Designing an antibody Fv against an Rrf2 family transcriptional regulator

Target, an Rrf2 family transcriptional regulator from uncultured Marvinbryantia sp. (residues unprefixed): MKVGTQFSIAVHAMLMVAYFPEVKITSEVVAQSVGCNPVIIRNAFAKLKRANLLLTKSGKGKTELARSADEISLWDIYSAIEGPDAEFIFKIHTGTSGICPVGSQICDILREHLTTAANAMKNELSAIKLSDLKNELNHKKPEK

Starting Fv (heavy chain H: and light chain L:, each numbered sequentially): VH: QVQLVQSGAEVKKPGASVKVSCKASGYTFTGFYMSWVRQAPGQGLEWMGVIDPDGDASYAQKLQGRVTMTTDTSTSTAYMELRSLRSDDTAVYYCARVLPFNYDVWGQGTTVTVSS VL: DIQMTQSPSSLSASVGDRVTITCRASEDIEILLSWYQQKPGKAPKLLIYAIDDLQTGVPSRFSGSGSGTDFTLTISSLQPEDFATYYCQQLKRGGTFGQGTKLEIK

Predicted starting complex, target first:
């Protein structure tokens, strides 16, 4: 599974919703912008709605941010896409032998270091808000 | 191939109404807004409004109360009705598909002439 | 409604000339500015969106620039097919157009 690709597509979709509040942002519109099949966008929308990052107003089908763009981090989007196991970025093999000193200890040794690395990634993504990306888009053609 | 095909030219008297149609093909009609833009002879483009095929329309302030935009999703057709016609409503009326950054596909235009 | 003011209203130029058309919005429209070309009897054709992104099939002699409220369309070397009327459009709230700039052959 290309976890990173699904994450970047979800950020793209969220940014479109944040940027164009006066326009209906459908899976078809996002798919045209991303260059992908609309089914991929519908699946991302479902995950983002389930995570309370997007909502659909009434029976009109208009997709909106569920919270302010200042309150939505890239970690929130990553977690919505990855689901309950988002913090388990690294997989560690299991079922090692307790007879060998390496096999009896390697999972505990690695787990501590990989947990630290995963927390660093979480902290960096949590510091970046959707509003920050919107502002960067507004400044891609700065007047100088 | 995305296409917007509009209804034929209309000649109307002042005080009448006109309803212009715009049939869409080649895309998912309900996935995109549709806009109407008019152009009087020798004049620039005038934005009239926009409609969500599944929802509400928004109109230019100048035309509020005289214009109604609707859709028929079963035929993938958008409609623009302008009421209480005046001679300065003589124009070519265009429909256009709306994207967030632009209007990417336009109909061929429908000439509406209002004369006494 | 957001007002869009184009300058000049008309312009005479020769094949090979560099021309510049400006557009000013009554309020900050961010990057939500597009340019269209219209020839007599035809619907407008999209040239540029998001200030400076060329639509597919548009020659590289067309370019856009600006930010916020002030925008410019530049044609670096006019070709015979470029004599037309040009419109800017804001897409932040509604879709209002500038009044147009007619580019004529000198």
């Amino acid at each position: 599974m290309k976890v990173g690709t699904q994450f970047s597509i979800a950020v793209h979709a969220m940014l479109m919703v944040a940027y164009f509040p006066e326009v209906k942002i459908t899976s078809e519109v996002v798919a045209q912008s991303v260059g992908c099949n609309p089914v991929i966008i519908r699946n991302a929308f479902a995950k983002l709605k389930r995570a309370n990052l997007l909502l659909t107003k009434s029976g009109k089908g208009k997709t909106e941010l569920a919270r302010s763009a200042d309150e939505i981090s890239l970690w929130d989007i990553y977690s919505a896409i990855e689901g309950p196991d988002a913090e388990f970025i690294f997989k560690i093999h299991t079922g090692t032998s307790g007879i060998c000193p390496v096999g009896s200890q390697i999972c505990d040794i690695l787990r501590e270091h990989l947990t630290t690395a995963a927390n660093a990634m979480k902290n960096e993504l949590s510091a970046i808000k959707l509003s920050d990306l919107k502002n960067e888009l507004n400044h891609k053609k700065p007047e100088k | 191939q995305v296409q917007l095909v509009q209804s034929g030219a209309e000649v109307k008297k002042p005080g009448a109404s006109v309803k212009v149609s715009c049939k869409a093909s080649g895309y998912t009609f309900t996935g995109f807004y549709m806009s109407w833009v008019r152009q009087a002879p020798g004049q620039g483009l005038e934005w009239m409004g926009v409609i969500d095929p599944d929802g509400d329309a928004s109109y230019a302030q100048k035309l509020q109360g005289r214009v109604t935009m609707t859709t028929d999703t079963s035929t993938s057709t958008a409609y623009m009705e302008l009421r209480s016609l005046r001679s300065d409503d003589t124009a070519v009326y265009y429909c256009a598909r709306v994207l967030p950054f632009n209007y990417d596909v336009w109909g061929q235009g429908t000439t509406v002439t209002v004369s006494s | 409604d957001i007002q869009m003011t184009q300058s000049p209203s008309s312009l005479s130029a020769s094949v090979g000339d560099r021309v510049t058309i400006t557009c000013r919005a009554s309020e900050d429209i961010e990057i939500l500015l597009s340019w269209y070309q219209q020839k007599p009897g035809k619907a407008p054709k999209l040239l540029i969106y998001a200030i400076d992104d060329l639509q597919t099939g548009v020659p590289s002699r067309f370019s856009g620039s600006g930010s916020g409220t002030d925008f410019t369309l530049t044609i670096s070397s006019l070709q015979p097919e470029d004599f037309a009327t040009y419109y800017c459009q804001q897409l932040k709230r509604g879709g209002t157009f500038g009044q147009g700039t007619k580019l004529e052959i000198k």

All structures and binding changes here are computational predictions, not laboratory observations.

1. H:D52 in CDR-H2 forms a salt bridge with target K24, H:P100 in CDR-H3 packs against F20 and V29, and L:D53 in CDR-L2 pairs with K140. What do H:D52E, H:P100V and L:D53E do together? Result: The design ranks far lower, with no reliable binding pose. Both charges survive, so the longer acids or the loss of proline's rigidity may be responsible.

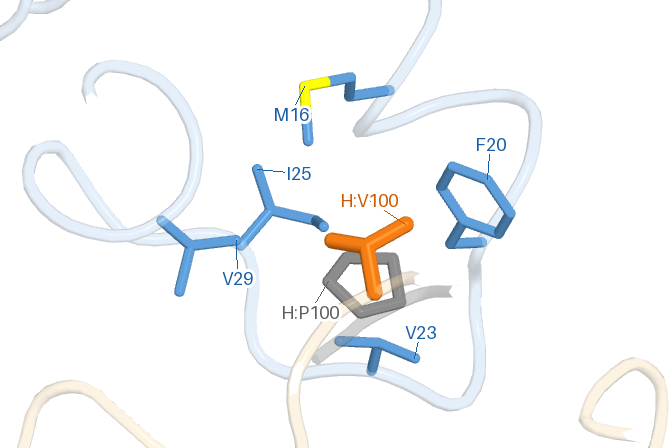
H:P100V near F20 and V29, with the old side chain gray, the new one orange and target residues blue. Throughout, dashed lines are the polar contacts of just the one model drawn; a bond that most other predictions lack is treated as absent in the text.

2. H:G31 in CDR-H1 hydrogen-bonds through its backbone to target T26, and H:P100 rests on F20 and V29. How do H:G31S and H:P100M fare? Result: The pair is predicted to be harmless, but the parent sequence stays. Serine keeps the backbone bond and adds a hydrogen bond to E28, while methionine trades V29 for M16 and S33. H:Y33 loses its hydrogen bond to K24, so gains and losses may cancel.

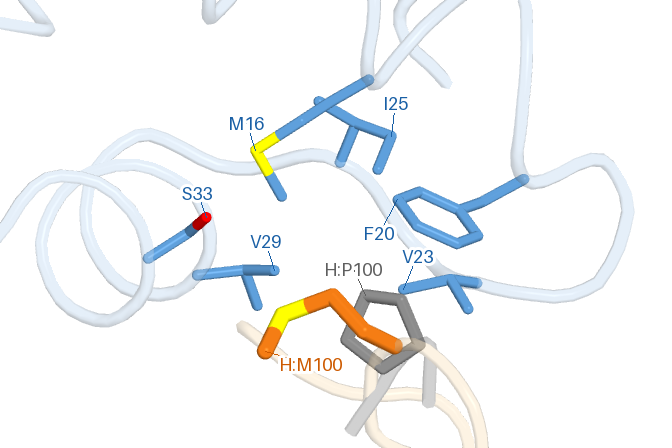
H:P100M near M16, F20, V29 and S33.

3. H:F32 in CDR-H1 lies against the target's helical E28 and V29, and H:D52 pairs with K24. What follows from H:F32Y and H:D52Q? Result: Computed binding goes down, and the pose is uncertain. Glutamine cannot form a salt bridge and tyrosine adds a hydroxyl at a packing site; either could matter.

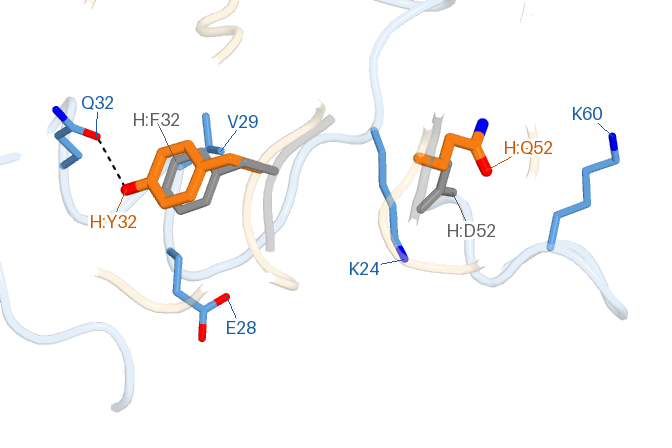
H:F32Y and H:D52Q near K24, E28, V29 and Q32.

4. In CDR-H3, H:F101 packs against target F20, while H:N102 makes no lasting contact. What happens with H:F101W and H:N102G? Result: The design comes out ahead in the prediction and becomes the parent sequence. Tryptophan covers M16, V29 and S33 as well as F20. Nearby, H:F32 gains Q32 and H:P100 gains V23, while L:D52 shifts from K141 to K140. The larger ring plausibly fills a mostly hydrophobic patch better, though glycine may contribute by freeing the loop.

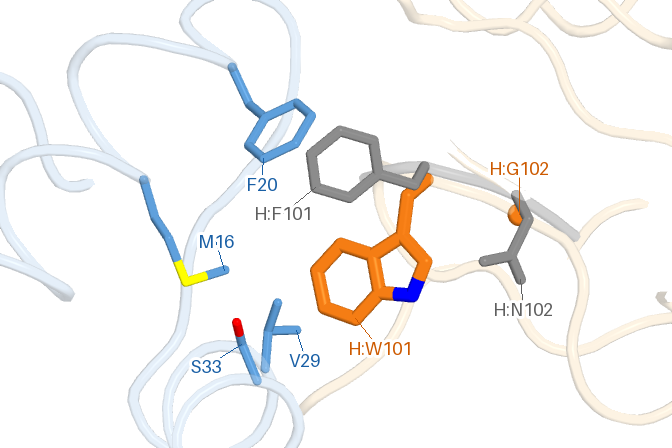
H:F101W and H:N102G with M16, F20, V29 and S33.

5. In CDR-H1, H:T28 touches target E28, H:G31 bonds to T26, and H:Y33 packs against V23 and K24 while hydrogen-bonding to the K24 backbone. How do H:T28M, H:G31Y and H:Y33W compare? Result: They are expected to reduce affinity sharply, and no dependable pose emerges. The added bulk may crowd the target loop, and tryptophan lacks tyrosine's hydroxyl.

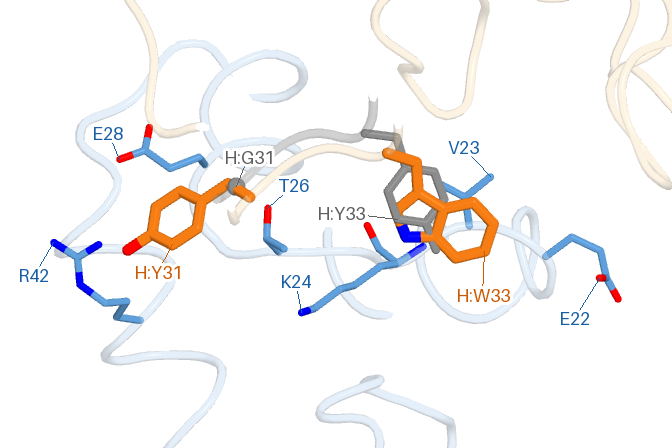
H:Y33W and H:G31Y near V23, K24, T26 and E28.

6. H:G31 and H:Y33 hold the target loop at V23, K24 and T26, and L:D52 in CDR-L2 pairs with K140. What is the effect of H:G31K, H:Y33W and L:D52L? Result: This set ranks far lower, with its placement unresolved. H:Y33W recurs as a suspect, but lysine's length and the removal of a salt-bridging acid could also hurt.

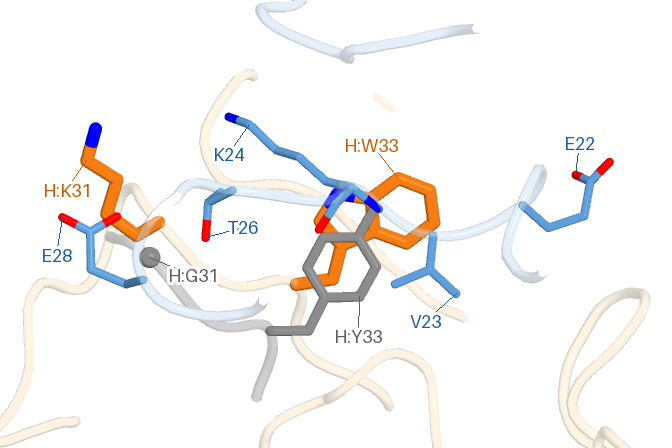
H:Y33W and H:G31K near V23, K24, T26 and E28.

7. H:F32 packs against target E28, V29 and Q32, and H:Y33 against V23 and K24. What do H:F32S and H:Y33I bring? Result: Computed binding falls steeply, leaving no trustworthy pose. Removing both rings probably strips away much of this loop's packing surface.

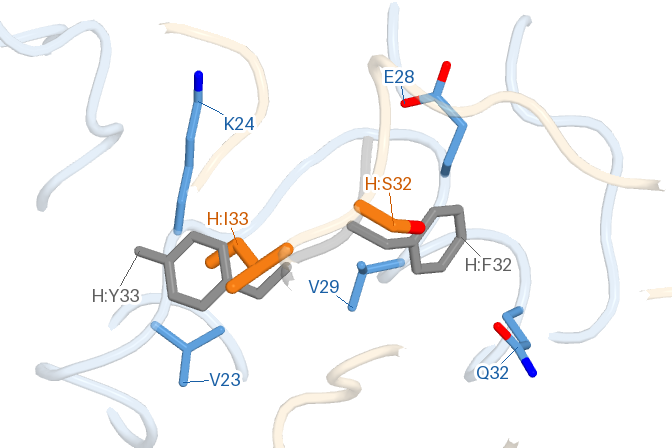
H:Y33I and H:F32S near V23, K24, E28, V29 and Q32.

8. H:F32 sits on the target's E28 helix, L:L32 in CDR-L1 packs against Y19 and F20, and L:K92 in CDR-L3 grazes E22. How do H:F32Y, L:L32I and L:K92G perform? Result: They come out far behind in the prediction, without a settled pose. H:F32Y again appears in a lower-ranked design, though isoleucine's different branching or glycine's flexibility could share the blame.

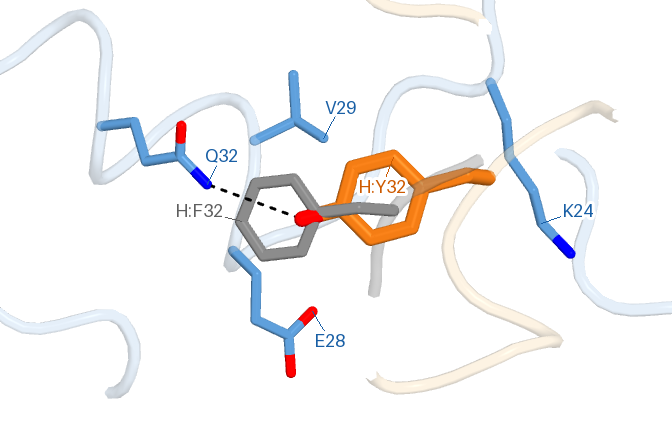
H:F32Y near E28, V29 and Q32.

9. H:R97 at the base of CDR-H3 only brushes target Q32, while L:L32 meets Y19 and F20. What comes of H:R97S and L:L32W? Result: The swaps are predicted to be very harmful, and the pose is unreliable. Tryptophan may be too large beside the target's rings, or arginine may be needed to support its own loop.

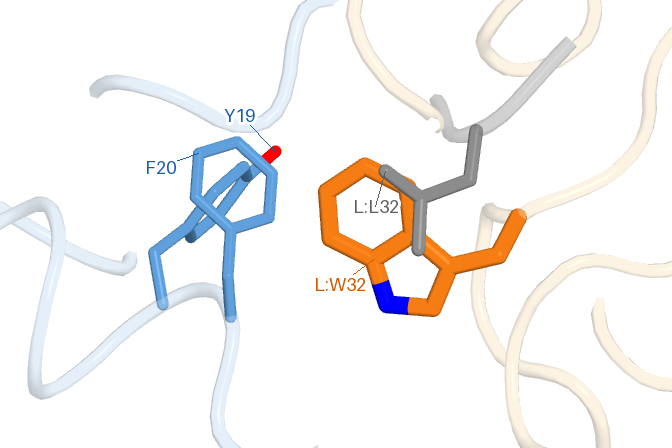
L:L32W near Y19 and F20.

10. H:T28 packs against target E28, and H:D54 in CDR-H2 forms a salt bridge with K24. What changes with H:T28N and H:D54E? Result: The design ranks about level, and the parent sequence is kept. Asparagine adds a hydrogen bond to E28 and glutamate retains the bridge, while a backbone bond from L:A50 to K140 disappears. Both sites seem to accept similar polar side chains.

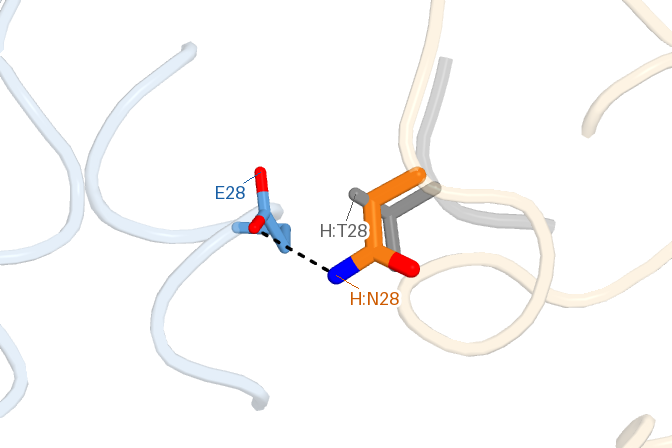
H:T28N beside E28.

11. H:F32 lies on target E28, V29 and Q32, H:D52 pairs with K24, and H:R97 skims Q32. Where do H:F32L, H:D52F and H:R97T place the design? Result: It ranks far lower, and its contacts cannot be read with confidence. Phenylalanine offers K24 no counter-charge, and losing the original ring and the arginine may compound that.

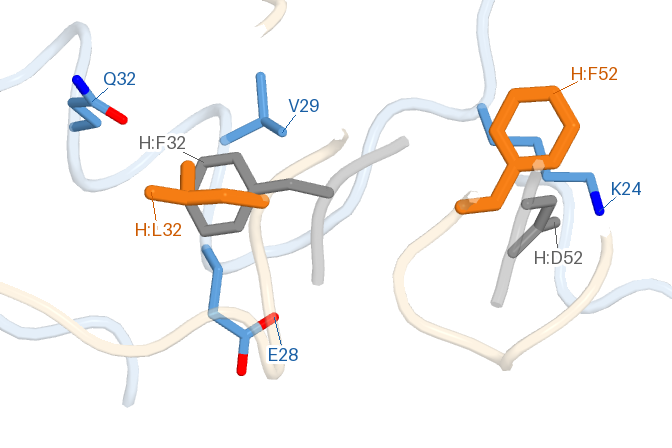
H:F32L and H:D52F near K24, E28, V29 and Q32.

12. H:G31 bonds to target T26, and H:P100 packs against F20, V23 and V29. What about H:G31N with H:P100W? Result: A large drop in affinity is expected, with no clear pose. Serine and methionine were tolerated here on the starting sequence, so these bulkier replacements may exceed the space, especially with H:W101 now adjacent.

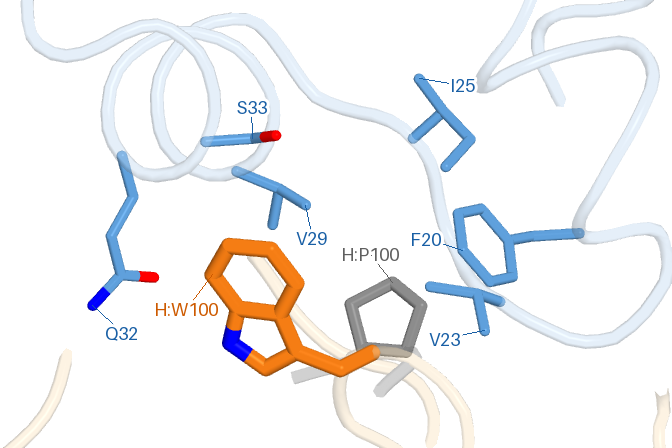
H:G31N's partner swap, H:P100W, near F20, V23 and V29.

13. H:Y33, H:D52 and H:D54 all engage target K24. How do H:Y33H, H:D52R and H:D54W turn out? Result: The design falls far behind in the prediction and has no reliable pose. Both salt-bridging acids are gone, and arginine probably repels the lysine.

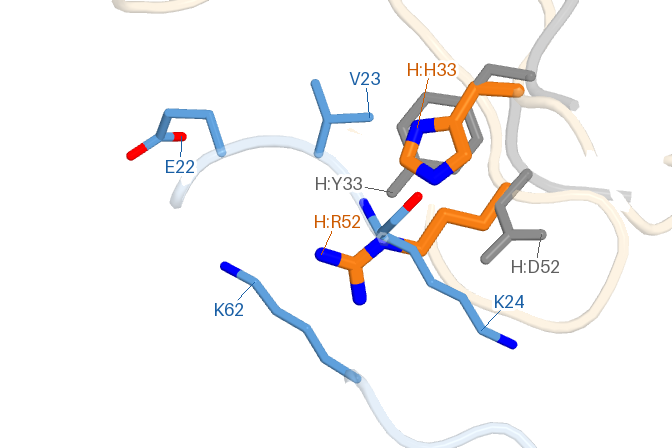
H:Y33H and H:D52R near E22, V23 and K24.

14. H:G31 bonds to target T26, H:Y33 holds V23 and K24, and H:D54 pairs with K24. What do H:G31L, H:Y33D and H:D54G yield? Result: Computed binding goes far down, and the placement is uncertain. The new aspartate apparently cannot make up for a lost ring and salt bridge, and leucine may crowd T26.

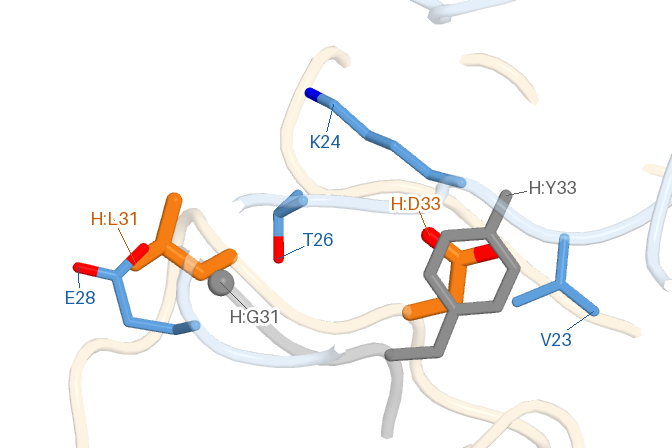
H:G31L and H:Y33D near V23, K24, T26 and E28.

15. H:P53 in CDR-H2 and L:G94 in CDR-L3 have no stable target contact, while L:D52 pairs with K140. What is the outcome of H:P53T, L:D52E and L:G94K? Result: The set is predicted to be helpful and becomes the parent sequence. Threonine lightly touches K24 and T26, glutamate only grazes K140, and lysine makes no steady contact. H:D56 gains a salt bridge to K24 and H:D54 now packs against it, while H:L99 takes over Q32 from H:F32. Replacing proline may let CDR-H2 settle around K24, but no swap is isolated.

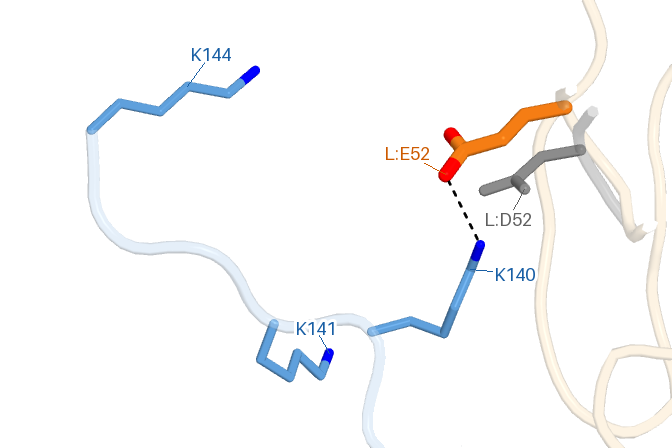
L:D52E near K140, K141 and K144.

16. H:F32 packs against target E28 and V29, H:T53 brushes K24 and T26, and L:E52 grazes K140. What happens when H:F32Y joins the reversions H:T53P and L:E52D? Result: The design ranks far lower. Tyrosine keeps V29 and hydrogen-bonds to Q32 but leaves E28, and L:D52 only brushes K141. K24 loses its bond to H:Y33, its packing with H:D54 and its bridge to H:D56. That weaker hold is a likely cause, and could reflect the tyrosine, the restored proline or both.

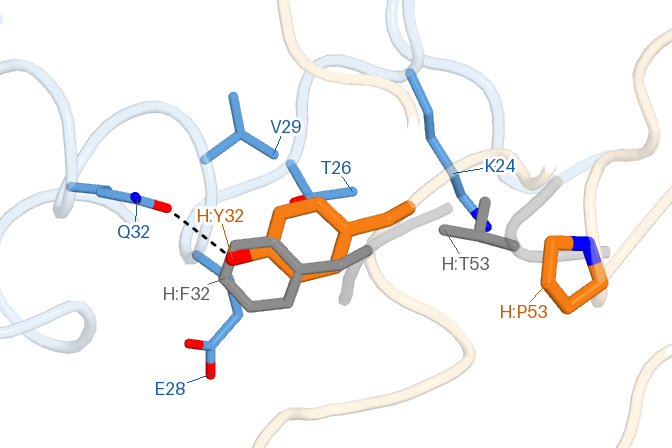
H:F32Y and H:T53P near K24, T26, E28, V29 and Q32.

17. H:G102 in CDR-H3 and L:A50 and L:I51 in CDR-L2 have no steady contact with the target. What do H:G102S, L:A50S and L:I51A do? Result: They are expected to enhance affinity and are carried forward. None of the new residues makes a lasting contact. H:W101 packs more consistently against F20, while H:Y33 loses V23 and L:I31 loses Y19. The contacts do not explain the gain well; a change in loop shape is possible.

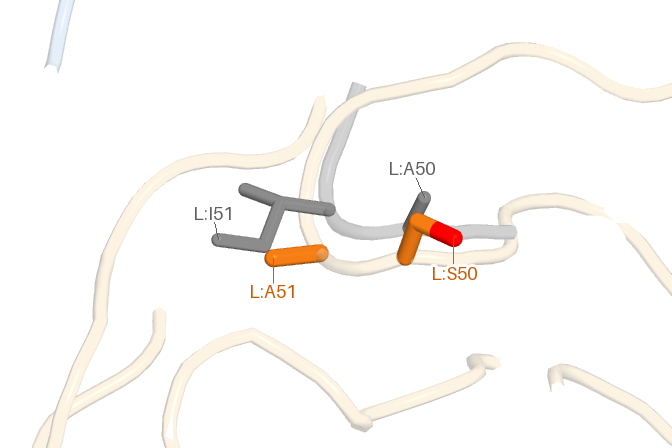
L:A50S and L:I51A, with no target residue close enough to be drawn.

The best design comes from step 17 and ranks far higher than the start, with a moderately confident predicted interface. It carries H:P53T, H:F101W, H:N102S, L:A50S, L:I51A, L:D52E and L:G94K.

Final Fv: VH: QVQLVQSGAEVKKPGASVKVSCKASGYTFTGFYMSWVRQAPGQGLEWMGVIDTDGDASYAQKLQGRVTMTTDTSTSTAYMELRSLRSDDTAVYYCARVLPWSYDVWGQGTTVTVSS VL: DIQMTQSPSSLSASVGDRVTITCRASEDIEILLSWYQQKPGKAPKLLIYSAEDLQTGVPSRFSGSGSGTDFTLTISSLQPEDFATYYCQQLKRKGTFGQGTKLEIK

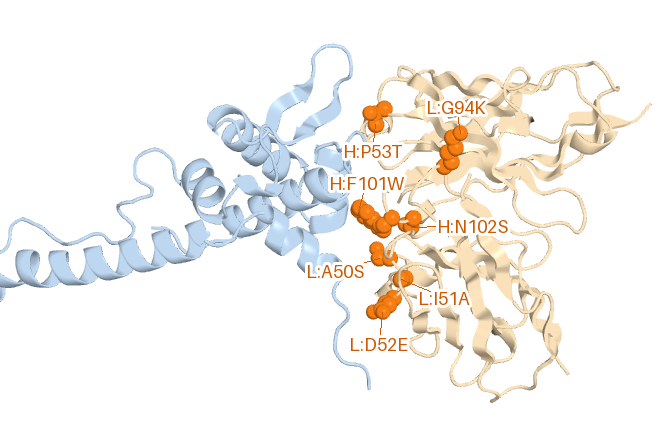
The final complex, with the target pale blue, the binder pale orange and side chains that differ from the start as orange spheres.

What does this target want from a binder? The predictions favor acids at H:52, H:54 and H:56 around target K24, with H:Y33 bonding to that lysine's backbone. They also favor hydrophobic cover for the M16, F20 and V29 patch, supplied by H:W101, H:P100 and L:L32, with H:F32 against E28 and V29. A small residue suits H:31 beside T26, and a modest polar one suits H:28. Changes just outside the main contacts, as at H:53 and H:102, also accompany predicted gains.

The predictions argue against removing the acids around K24, adding bulk at H:31, or placing tryptophan at H:100 or L:32. Every design that replaces H:F32, H:Y33, H:D52, H:R97 or L:L32 ranks lower, although always alongside other swaps. Salt bridges to K140 and K141 look less important, since the best design has neither and even leaves L:E52 near the like-charged E143.